# One tryptophan and its neighbors: redesigning a binder for an SCP2 domain

The target's only tryptophan sits on a surface ringed by methionines, with threonines and lysines close by. It is broad, flat and greasy, and a binder that covers it has to bring the right shapes without burying charge. The target is an SCP2 sterol-binding domain-containing protein from Larsenimonas, and the sequence shown may be one domain of it. SCP2 domains are best known for holding lipids in a greasy cavity.

Everything reported here about structure or binding is calculated by a model; none of it has been measured at the bench.

Target sequence: MHSLIESIRERLENHFNPRAARGIRNVFVFDLTDEKTYTLLIDDGTMQFDQYRHPEPDITFITDSATLERIFNGEVSGTTAMMMGDIKAEGDWMVATRLKRLFKTIK

Starting binder, a minibinder of 87 residues: MKKLMKEFFKLLKKGGYSEKAILFIILAVFPDFDVDDYIEEFGDYDEEEYADESIEEIAARAKLTLSGDNKEISKLYKKIMKEKKKQ

Predicted complex (target, then binder):
Amino acid sequence: MHSLIESIRERLENHFNPRAARGIRNVFVFDLTDEKTYTLLIDDGTMQFDQYRHPEPDITFITDSATLERIFNGEVSGTTAMMMGDIKAEGDWMVATRLKRLFKTIK
Amino acid sequence: MKKLMKEFFKLLKKGGYSEKAILFIILAVFPDFDVDDYIEEFGDYDEEEYADESIEEIAARAKLTLSGDNKEISKLYKKIMKEKKKQ
């Protein structure tokens, strides 16, 4: 069985730009209302997307898995989704803008 | 389209929006905007905040601004959206 979150993990892995992640360490937590909590850890050219809650996130997003997939597919920008109320974020907004550089499908 | 973006940016700075709010609104209106161009074109501006806004407050202000709460900005926004339809 192939879940929506497994599809998201595969897309992140396939479109990750490790060169853009050199010298960067950032922690993104995703609180999914229809799933469990996931953490995207970016660490000096590597990424890890797994089911756990990192204790010290730079930013935490609250949304559902379908909205997250649309953002990661480039179907809607993160800022548009925030204005529509489809995704909320707590933390460092400037860190959130790095996702566009790290993953080529993110708008 | 770059000309319209620079005009939009100038109106935002004049309107008293923080740097974070300006970047948020620019990305909402120009989703293909490259954040690296922001730093290169407009400088790595001082991180001092004139207003300490949460991301949720920034998003709410952006929605109100673009829907008409700021007449100059919303008028230019409508012009930009009309130009996008022609493309």

In the starting model, the binder's second helix lies across the target's Trp93, with Lys20, Phe24 and Leu27 touching it and Leu23 reaching Met94. The fourth helix adds Ile55 against Trp93 and Ala89, while Ala59, Ala62, Lys63 and Leu66 cover Met82 and Met83. Each round below changes the parent sequence, meaning the best design so far.

## K63R

Binder residue Lys63, on helix 4, rests against the target's Met83. The mutation swaps one positive side chain for another. Is predicted binding gained or reduced with K63R?

Gained, and the mutation joins the parent sequence. In the model, Arg63 hydrogen-bonds to the backbone of Met83 and touches both Met83 and Met84. Arginine has more hydrogen-bonding groups than lysine, which probably helps it hold this edge.

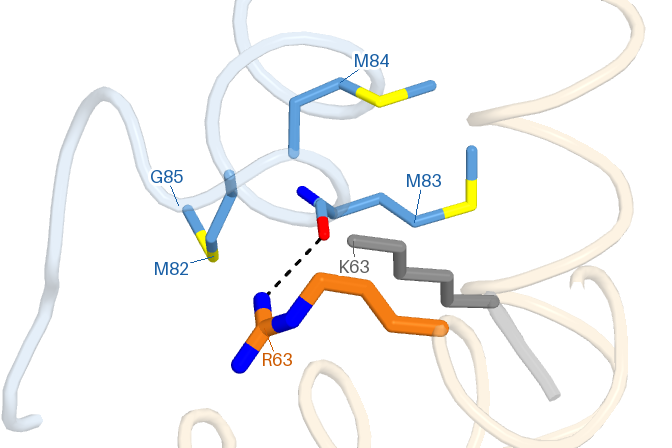
Close-up of K63R beside target residues Met82, Met83, Met84 and Gly85, with the old side chain gray, the new one orange and the target blue. The close-ups each come from a single predicted structure, whose polar contacts are dashed; some don't hold up in repeat predictions, and the text doesn't count them.

## I55K + R63K

Ile55 on helix 4 lies against the target's Met82 and Trp93. Arg63 holds the Met83 backbone and touches Met83 and Met84. True or false: I55K + R63K would cost the binder some of its predicted binding to the target?

True, and the predicted loss is large. The parent stays as it was, and the model finds no reliable placement for either lysine. R63K alone would simply restore the starting design, a smaller step down, so I55K probably adds harm of its own: a charge sits poorly against Met82 and Trp93.

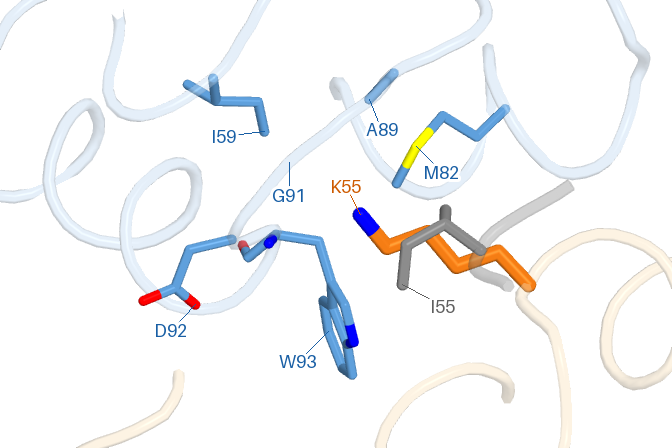
Close-up of I55K, with target residues Ile59, Met82, Ala89, Gly91, Asp92 and Trp93.

## K14E + E19K + E56A

Lys14 and Glu19, on helices 1 and 2, have no steady contact with the target. Glu56, on helix 4, touches Lys88, and its side chain hydrogen-bonds to the backbone of Ala89. Gain, loss or no change in predicted binding from the three together?

Loss, and a big one, so the parent is kept. The new interface is not modelled confidently. Alanine cannot replace the side-chain hydrogen bond at position 56, which may matter, but the two charge swaps arrive with it and the blame can't be divided.

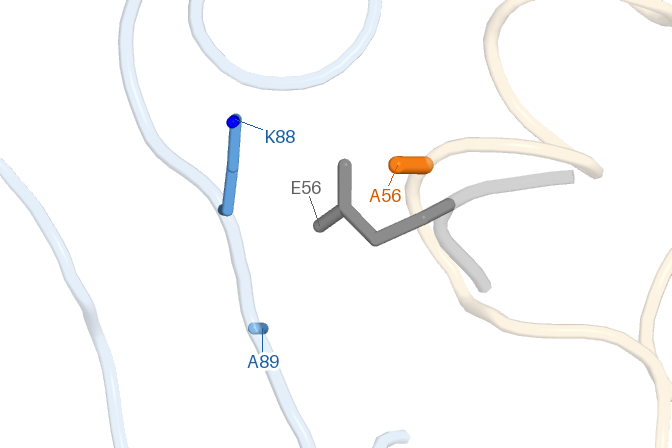
Close-up of E56A, with target residues Lys88 and Ala89.

## L27Y + P31H

Leu27, in helix 2, nestles against the target's Thr79, Trp93 and Thr97. Pro31, in the loop that follows, makes only marginal contact with Ser77, Thr80, Lys100 and Lys107. With L27Y + P31H, is predicted binding to the target tightened or loosened?

Loosened, and heavily, by the look of it. The parent carries on unchanged, with no trustworthy pose to show where the new side chains go. Tyrosine is larger than leucine and carries a polar hydroxyl, so it may not fit the same space, though histidine could share the fault.

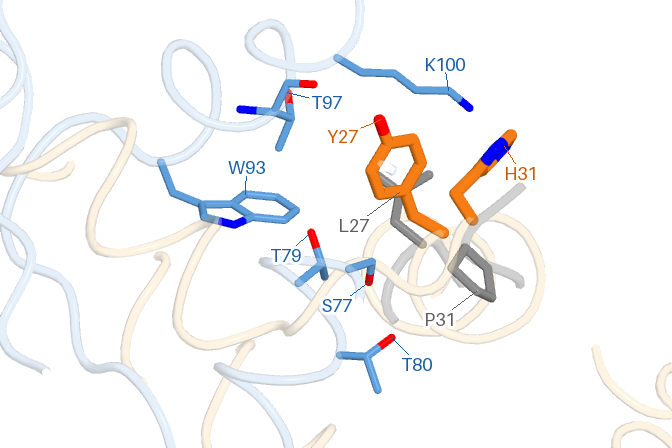
Close-up of L27Y and P31H laid onto the earlier design's pose, with target residues Ser77, Thr79, Thr80, Trp93, Thr97 and Lys100.

## K20W + L23W

Both positions are on helix 2. Lys20 only grazes the target's Trp93, while Leu23 presses on Trp93 and Met94. Is there any predicted binding benefit from K20W + L23W?

None. It's a serious liability in the model, and the parent stands. The predicted interface is too uncertain to read contacts from. Two bulky indoles may simply be too much for this patch, but the pair doesn't reveal which one does the damage.

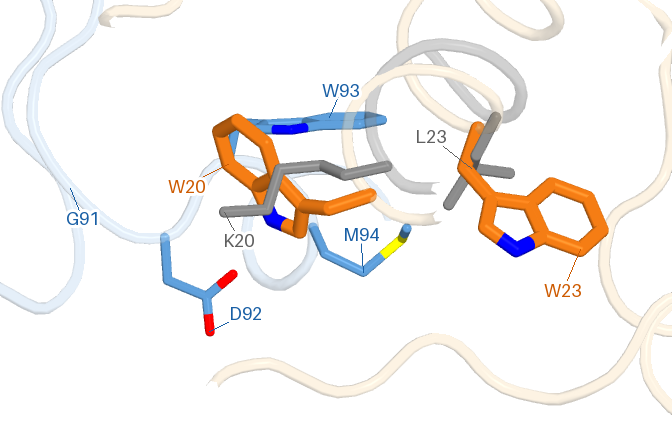
Close-up of K20W and L23W, with target residues Gly91, Asp92, Trp93 and Met94.

## K20F + E56N

Lys20 again starts with its slight touch on the target's Trp93. Glu56 starts with its contact to Lys88 and its side-chain hydrogen bond to the Ala89 backbone. Relative to the parent sequence, is the K20F + E56N variant predicted to be a tighter or a looser binder of the target?

Tighter, and both mutations are carried forward. Phe20 now rests on Trp93 and Met94, and Asn56 keeps both of Glu56's contacts. Arg63 gives up its packing on Met83. An aromatic ring suits a greasy, aromatic neighbor better than a charged chain does, a likely reason for some of the gain, though the two changes are not tested apart.

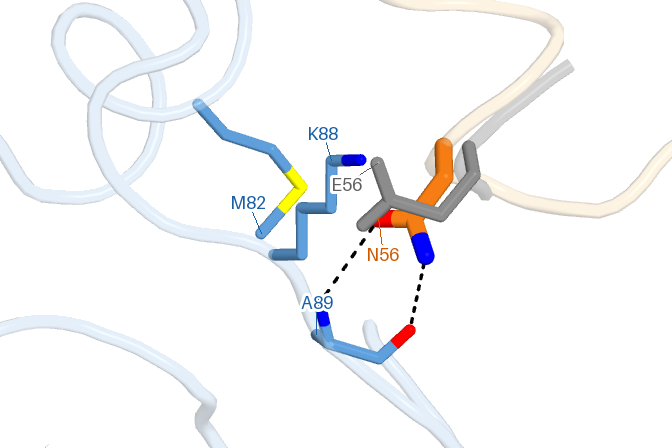
Close-up of E56N, with target residues Met82, Lys88 and Ala89.

## A28S + N56V

Ala28, on helix 2, sits close against the target's Thr79 and Met83, and its backbone hydrogen-bonds to Thr80. Asn56 touches Lys88 and holds the Ala89 backbone. Is predicted binding gained or reduced with A28S + N56V?

Reduced, by a wide margin, so neither mutation is kept. The model is unsure of the new arrangement. Valine's side chain cannot hydrogen-bond, so the hold on Ala89 is probably gone, while serine's share of the loss remains unknown.

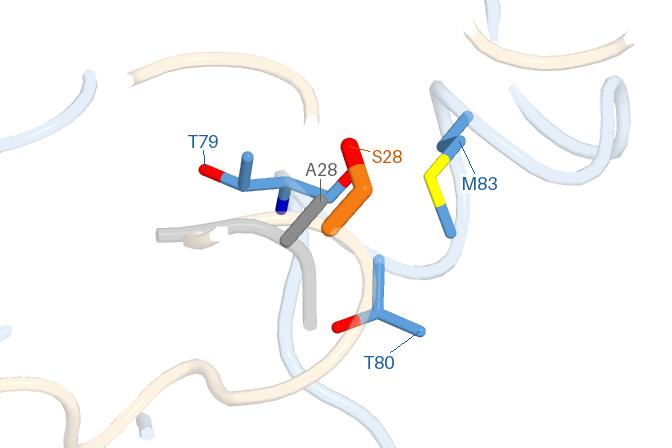
Close-up of A28S laid onto the earlier design's pose, with target residues Thr79, Thr80 and Met83.

## I25M

Ile25 is on helix 2 but has no steady contact with the target. True or false: I25M would cost the binder some of its predicted binding?

True; binding is predicted to weaken, and the parent remains. Met25 touches nothing on the target either, so any effect must be indirect. Elsewhere, Ala28 loses its contact with Thr79 and its backbone bond to Thr80. Asp32 trades a backbone hydrogen bond to Lys100 for a salt bridge, and Ala59 and Arg63 gain packing on Met83. A differently shaped side chain may shift the helix slightly, but the contacts don't settle it.

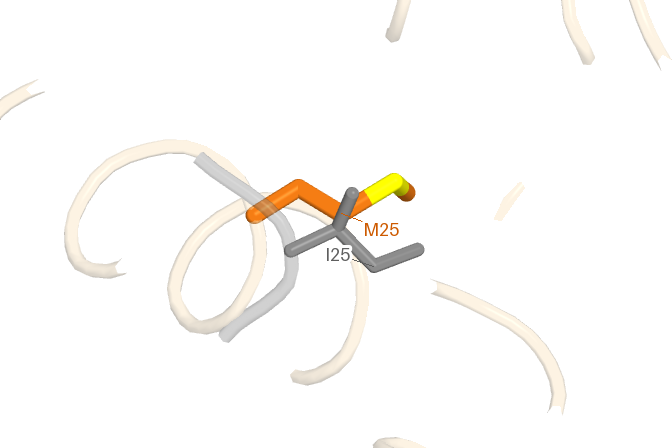
Close-up of I25M, where no target residue is near enough to be drawn.

## F24W + D34I

Phe24, on helix 2, reaches the target's Thr79, Met82, Met83 and Trp93 at once. Asp34, in a loop, lies against Lys100. Gain, loss or no change in predicted binding from F24W + D34I?

Loss, a severe one, and the parent is retained. No dependable pose emerges. Tryptophan may be too large for phenylalanine's place, and isoleucine gives up a negative charge beside a lysine; either could contribute.

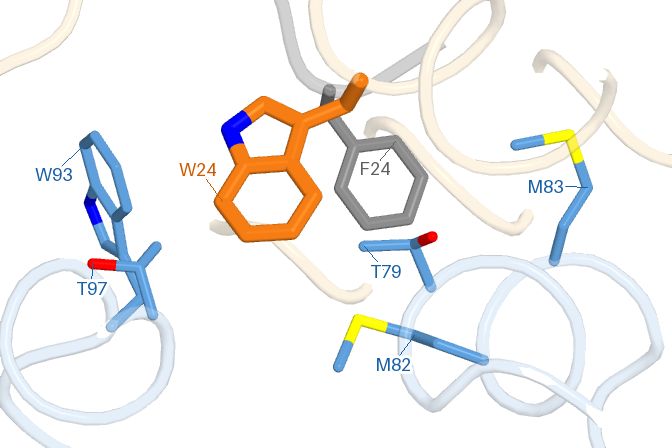
Close-up of F24W, with target residues Thr79, Met82, Met83, Trp93 and Thr97.

## F20Y + L27K

Phe20 covers the target's Trp93 and Met94, and Leu27 packs on Trp93. With F20Y + L27K, is predicted binding tightened or loosened?

Loosened, by the look of it, and the parent doesn't change. Tyr20 keeps Phe20's contacts and even adds a hydrogen bond to Trp93. Lys27 still touches Trp93, and Thr79 too, but its charge now sits near the target's Lys100. Pro31 gains Ser77 and Arg63 regains Met83, while Asp32 loses its backbone bond to Lys100. Repulsion between the two lysines is the likelier problem, though the pair is not separated.

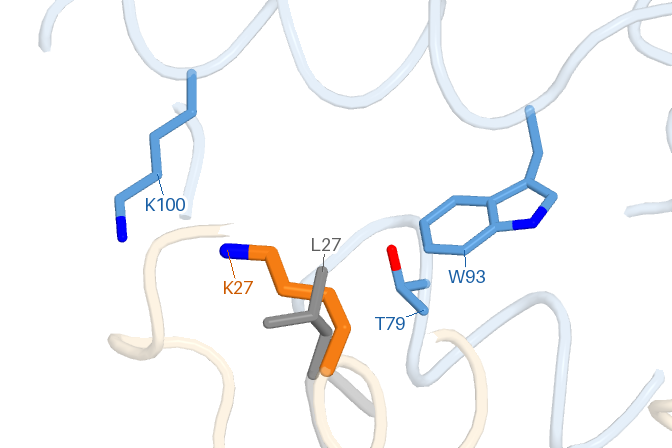
Close-up of L27K, with target residues Thr79, Trp93 and Lys100.

## F24Y + V35A

Phe24 holds its place among the target's Thr79, Met82, Met83 and Trp93. Val35, on helix 3, touches Met94 and Thr97. Is there any predicted binding benefit from F24Y + V35A?

No; the predicted harm is large, and the parent is untouched. The model can't place the altered interface with confidence. A hydroxyl among methionines and a smaller side chain facing Met94 are both plausible costs, and the round cannot weigh them.

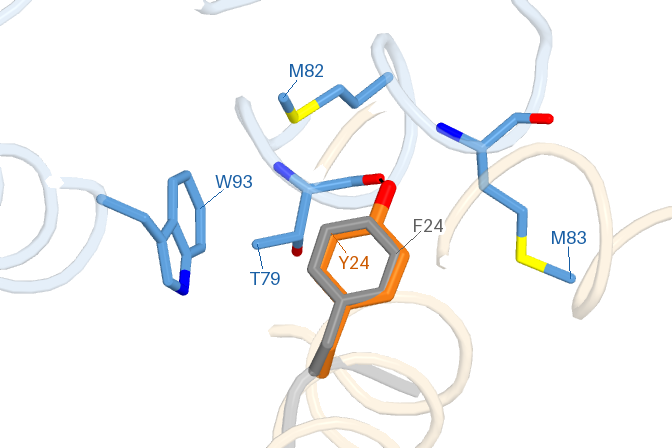
Close-up of F24Y, with target residues Thr79, Met82, Met83 and Trp93.

## G15A + E49K + I55V

Gly15, on helix 1, and Glu49, in a loop, are both clear of the target. Ile55 touches Met82, Ala89 and Trp93. Relative to the parent sequence, is this triple variant predicted to be a tighter or a looser binder?

Tighter, and all three mutations enter the parent. Val55 keeps Met82 and Trp93 but lets go of Ala89. Ala59 and Arg63 now pack on Met83, while Asp32 loses its backbone bond to Lys100. The new residues at 15 and 49 still don't touch the target. Alanine generally favors a helix more than glycine does, which may help, but the contacts give no clear explanation.

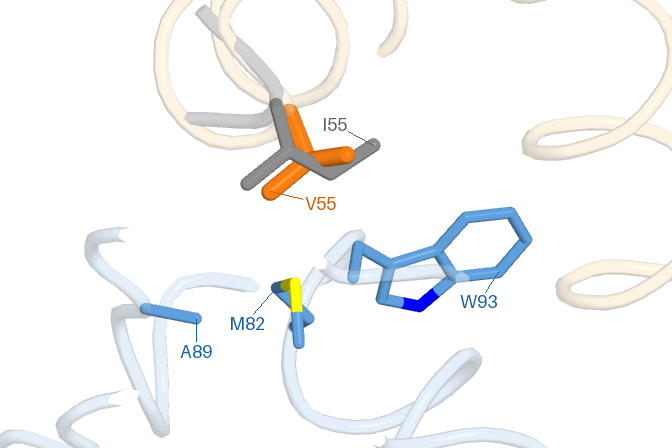
Close-up of I55V, with target residues Met82, Ala89 and Trp93.

## L23H + F24Y + L27Y

These three neighbors on helix 2 form much of the greasy face. Leu23 covers the target's Trp93 and Met94, Phe24 spans Thr79, Met82, Met83 and Trp93, and Leu27 packs on Trp93. Is predicted binding gained or reduced with all three changed?

Reduced, drastically, so the parent keeps its original trio. The resulting pose is not reliable. All three replacements bring polar groups to a mostly greasy surface, a probable reason for the loss, though not one that can be pinned to a single position.

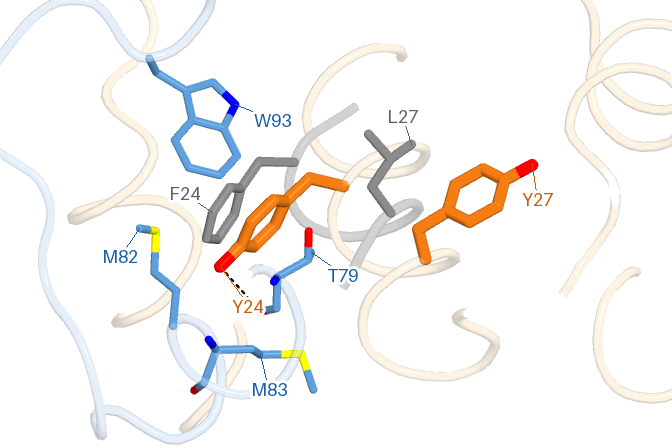
Close-up of F24Y and L27Y, with target residues Thr79, Met82, Met83 and Trp93.

## N56F

Asn56 touches the target's Lys88 and hydrogen-bonds to both the Ala89 backbone and Glu90. True or false: N56F would cost the binder some of its predicted binding?

True, binding is predicted to drop, and Asn56 stays. Phe56 still touches Lys88, but both hydrogen bonds disappear. Because this mutation stands alone, the loss belongs to it, and phenylalanine's lack of a hydrogen-bonding side chain is the likely cause.

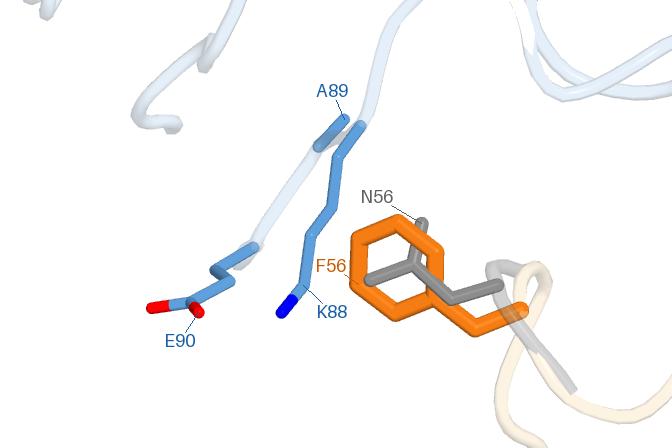
Close-up of N56F, with target residues Lys88, Ala89 and Glu90.

## Y45H + V55P

Tyr45, in a loop, packs on the target's Met94. Val55, on helix 4, touches Met82 and Trp93. Gain, loss or no change in predicted binding from Y45H + V55P?

Loss, and a steep one; the parent goes on as before. His45 no longer reaches the target, yet Pro55 keeps both of valine's contacts. Proline tends to disrupt helices, so the trouble may lie in the helix itself, but the lost Met94 contact could also count.

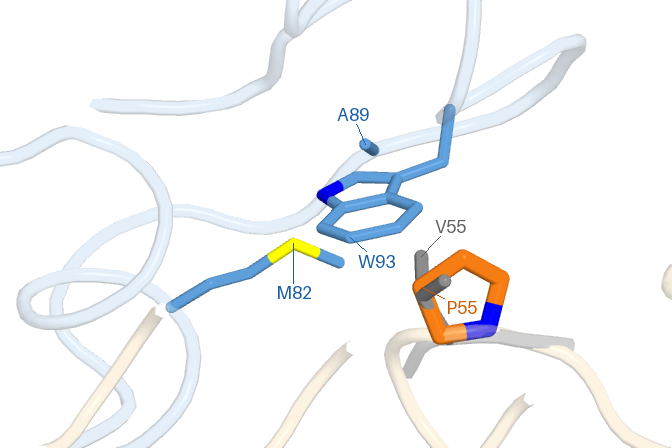
Close-up of V55P, with target residues Met82, Ala89 and Trp93.

## I39Y + Y45F

Ile39, on helix 3, has no steady contact with the target. Tyr45 packs on Met94. With I39Y + Y45F, is predicted binding tightened or loosened?

Tightened, by the look of it, and both mutations are adopted. Tyr39 just grazes Met94, Phe45 leaves it, and Glu47 in the same loop moves in to pack on it. Met94 thus stays covered by different neighbors, but these modest exchanges don't fully explain the gain.

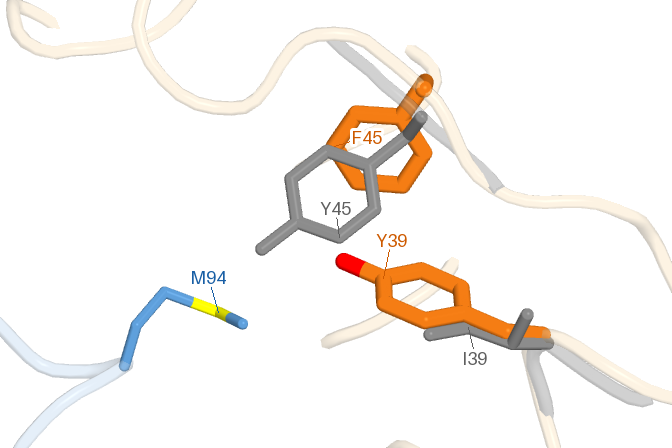
Close-up of I39Y and Y45F, with target residue Met94.

## The design that comes out ahead

The best design overall is the parent sequence after I39Y + Y45F. It also carries K20F, E56N, K63R, G15A, E49K and I55V, and it is predicted to bind far better than the starting binder.

Final binder: MKKLMKEFFKLLKKAGYSEFAILFIILAVFPDFDVDDYYEEFGDFDEEKYADESVNEIAARARLTLSGDNKEISKLYKKIMKEKKKQ

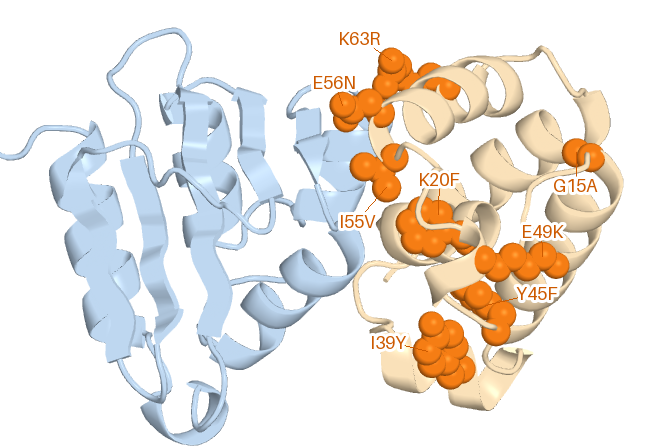
The whole final complex, with the target pale blue, the binder pale orange and the side chains that differ from the start shown as orange spheres.

## What this target wants from a binder

The predictions favor a greasy helix laid over Trp93 and Met94. Phe20, Leu23, Phe24 and Leu27 form that face in the final model. At 24, both tyrosine and tryptophan appear only in variants that fall far behind, always with other changes, so keeping phenylalanine is the safer choice. At 27, leucine outlasts tyrosine and lysine, again in combinations. At 20, phenylalanine appears in a winning pair, and tyrosine is not clearly ruled out.

Around that face, needs are more specific. Position 55 favors a modest greasy side chain such as valine or isoleucine; lysine looks harmful, and proline is suspect. Position 56 favors a side chain that can hydrogen-bond to the Ala89 backbone, and the phenylalanine result supports this most directly. Position 63 favors arginine over lysine, to hold the Met83 backbone. Ala28 fits closely beside Thr79 and Met83 while its backbone bonds to Thr80, and Val35 covers Met94 and Thr97; the changes tried at both accompany large losses, without proof that they cause them.

What to avoid, then, is charge against Trp93, added positive charge near Lys100, and polar or oversized replacements in the core of helix 2. Residues that never touch the target deserve care too: I25M alone is predicted to weaken binding.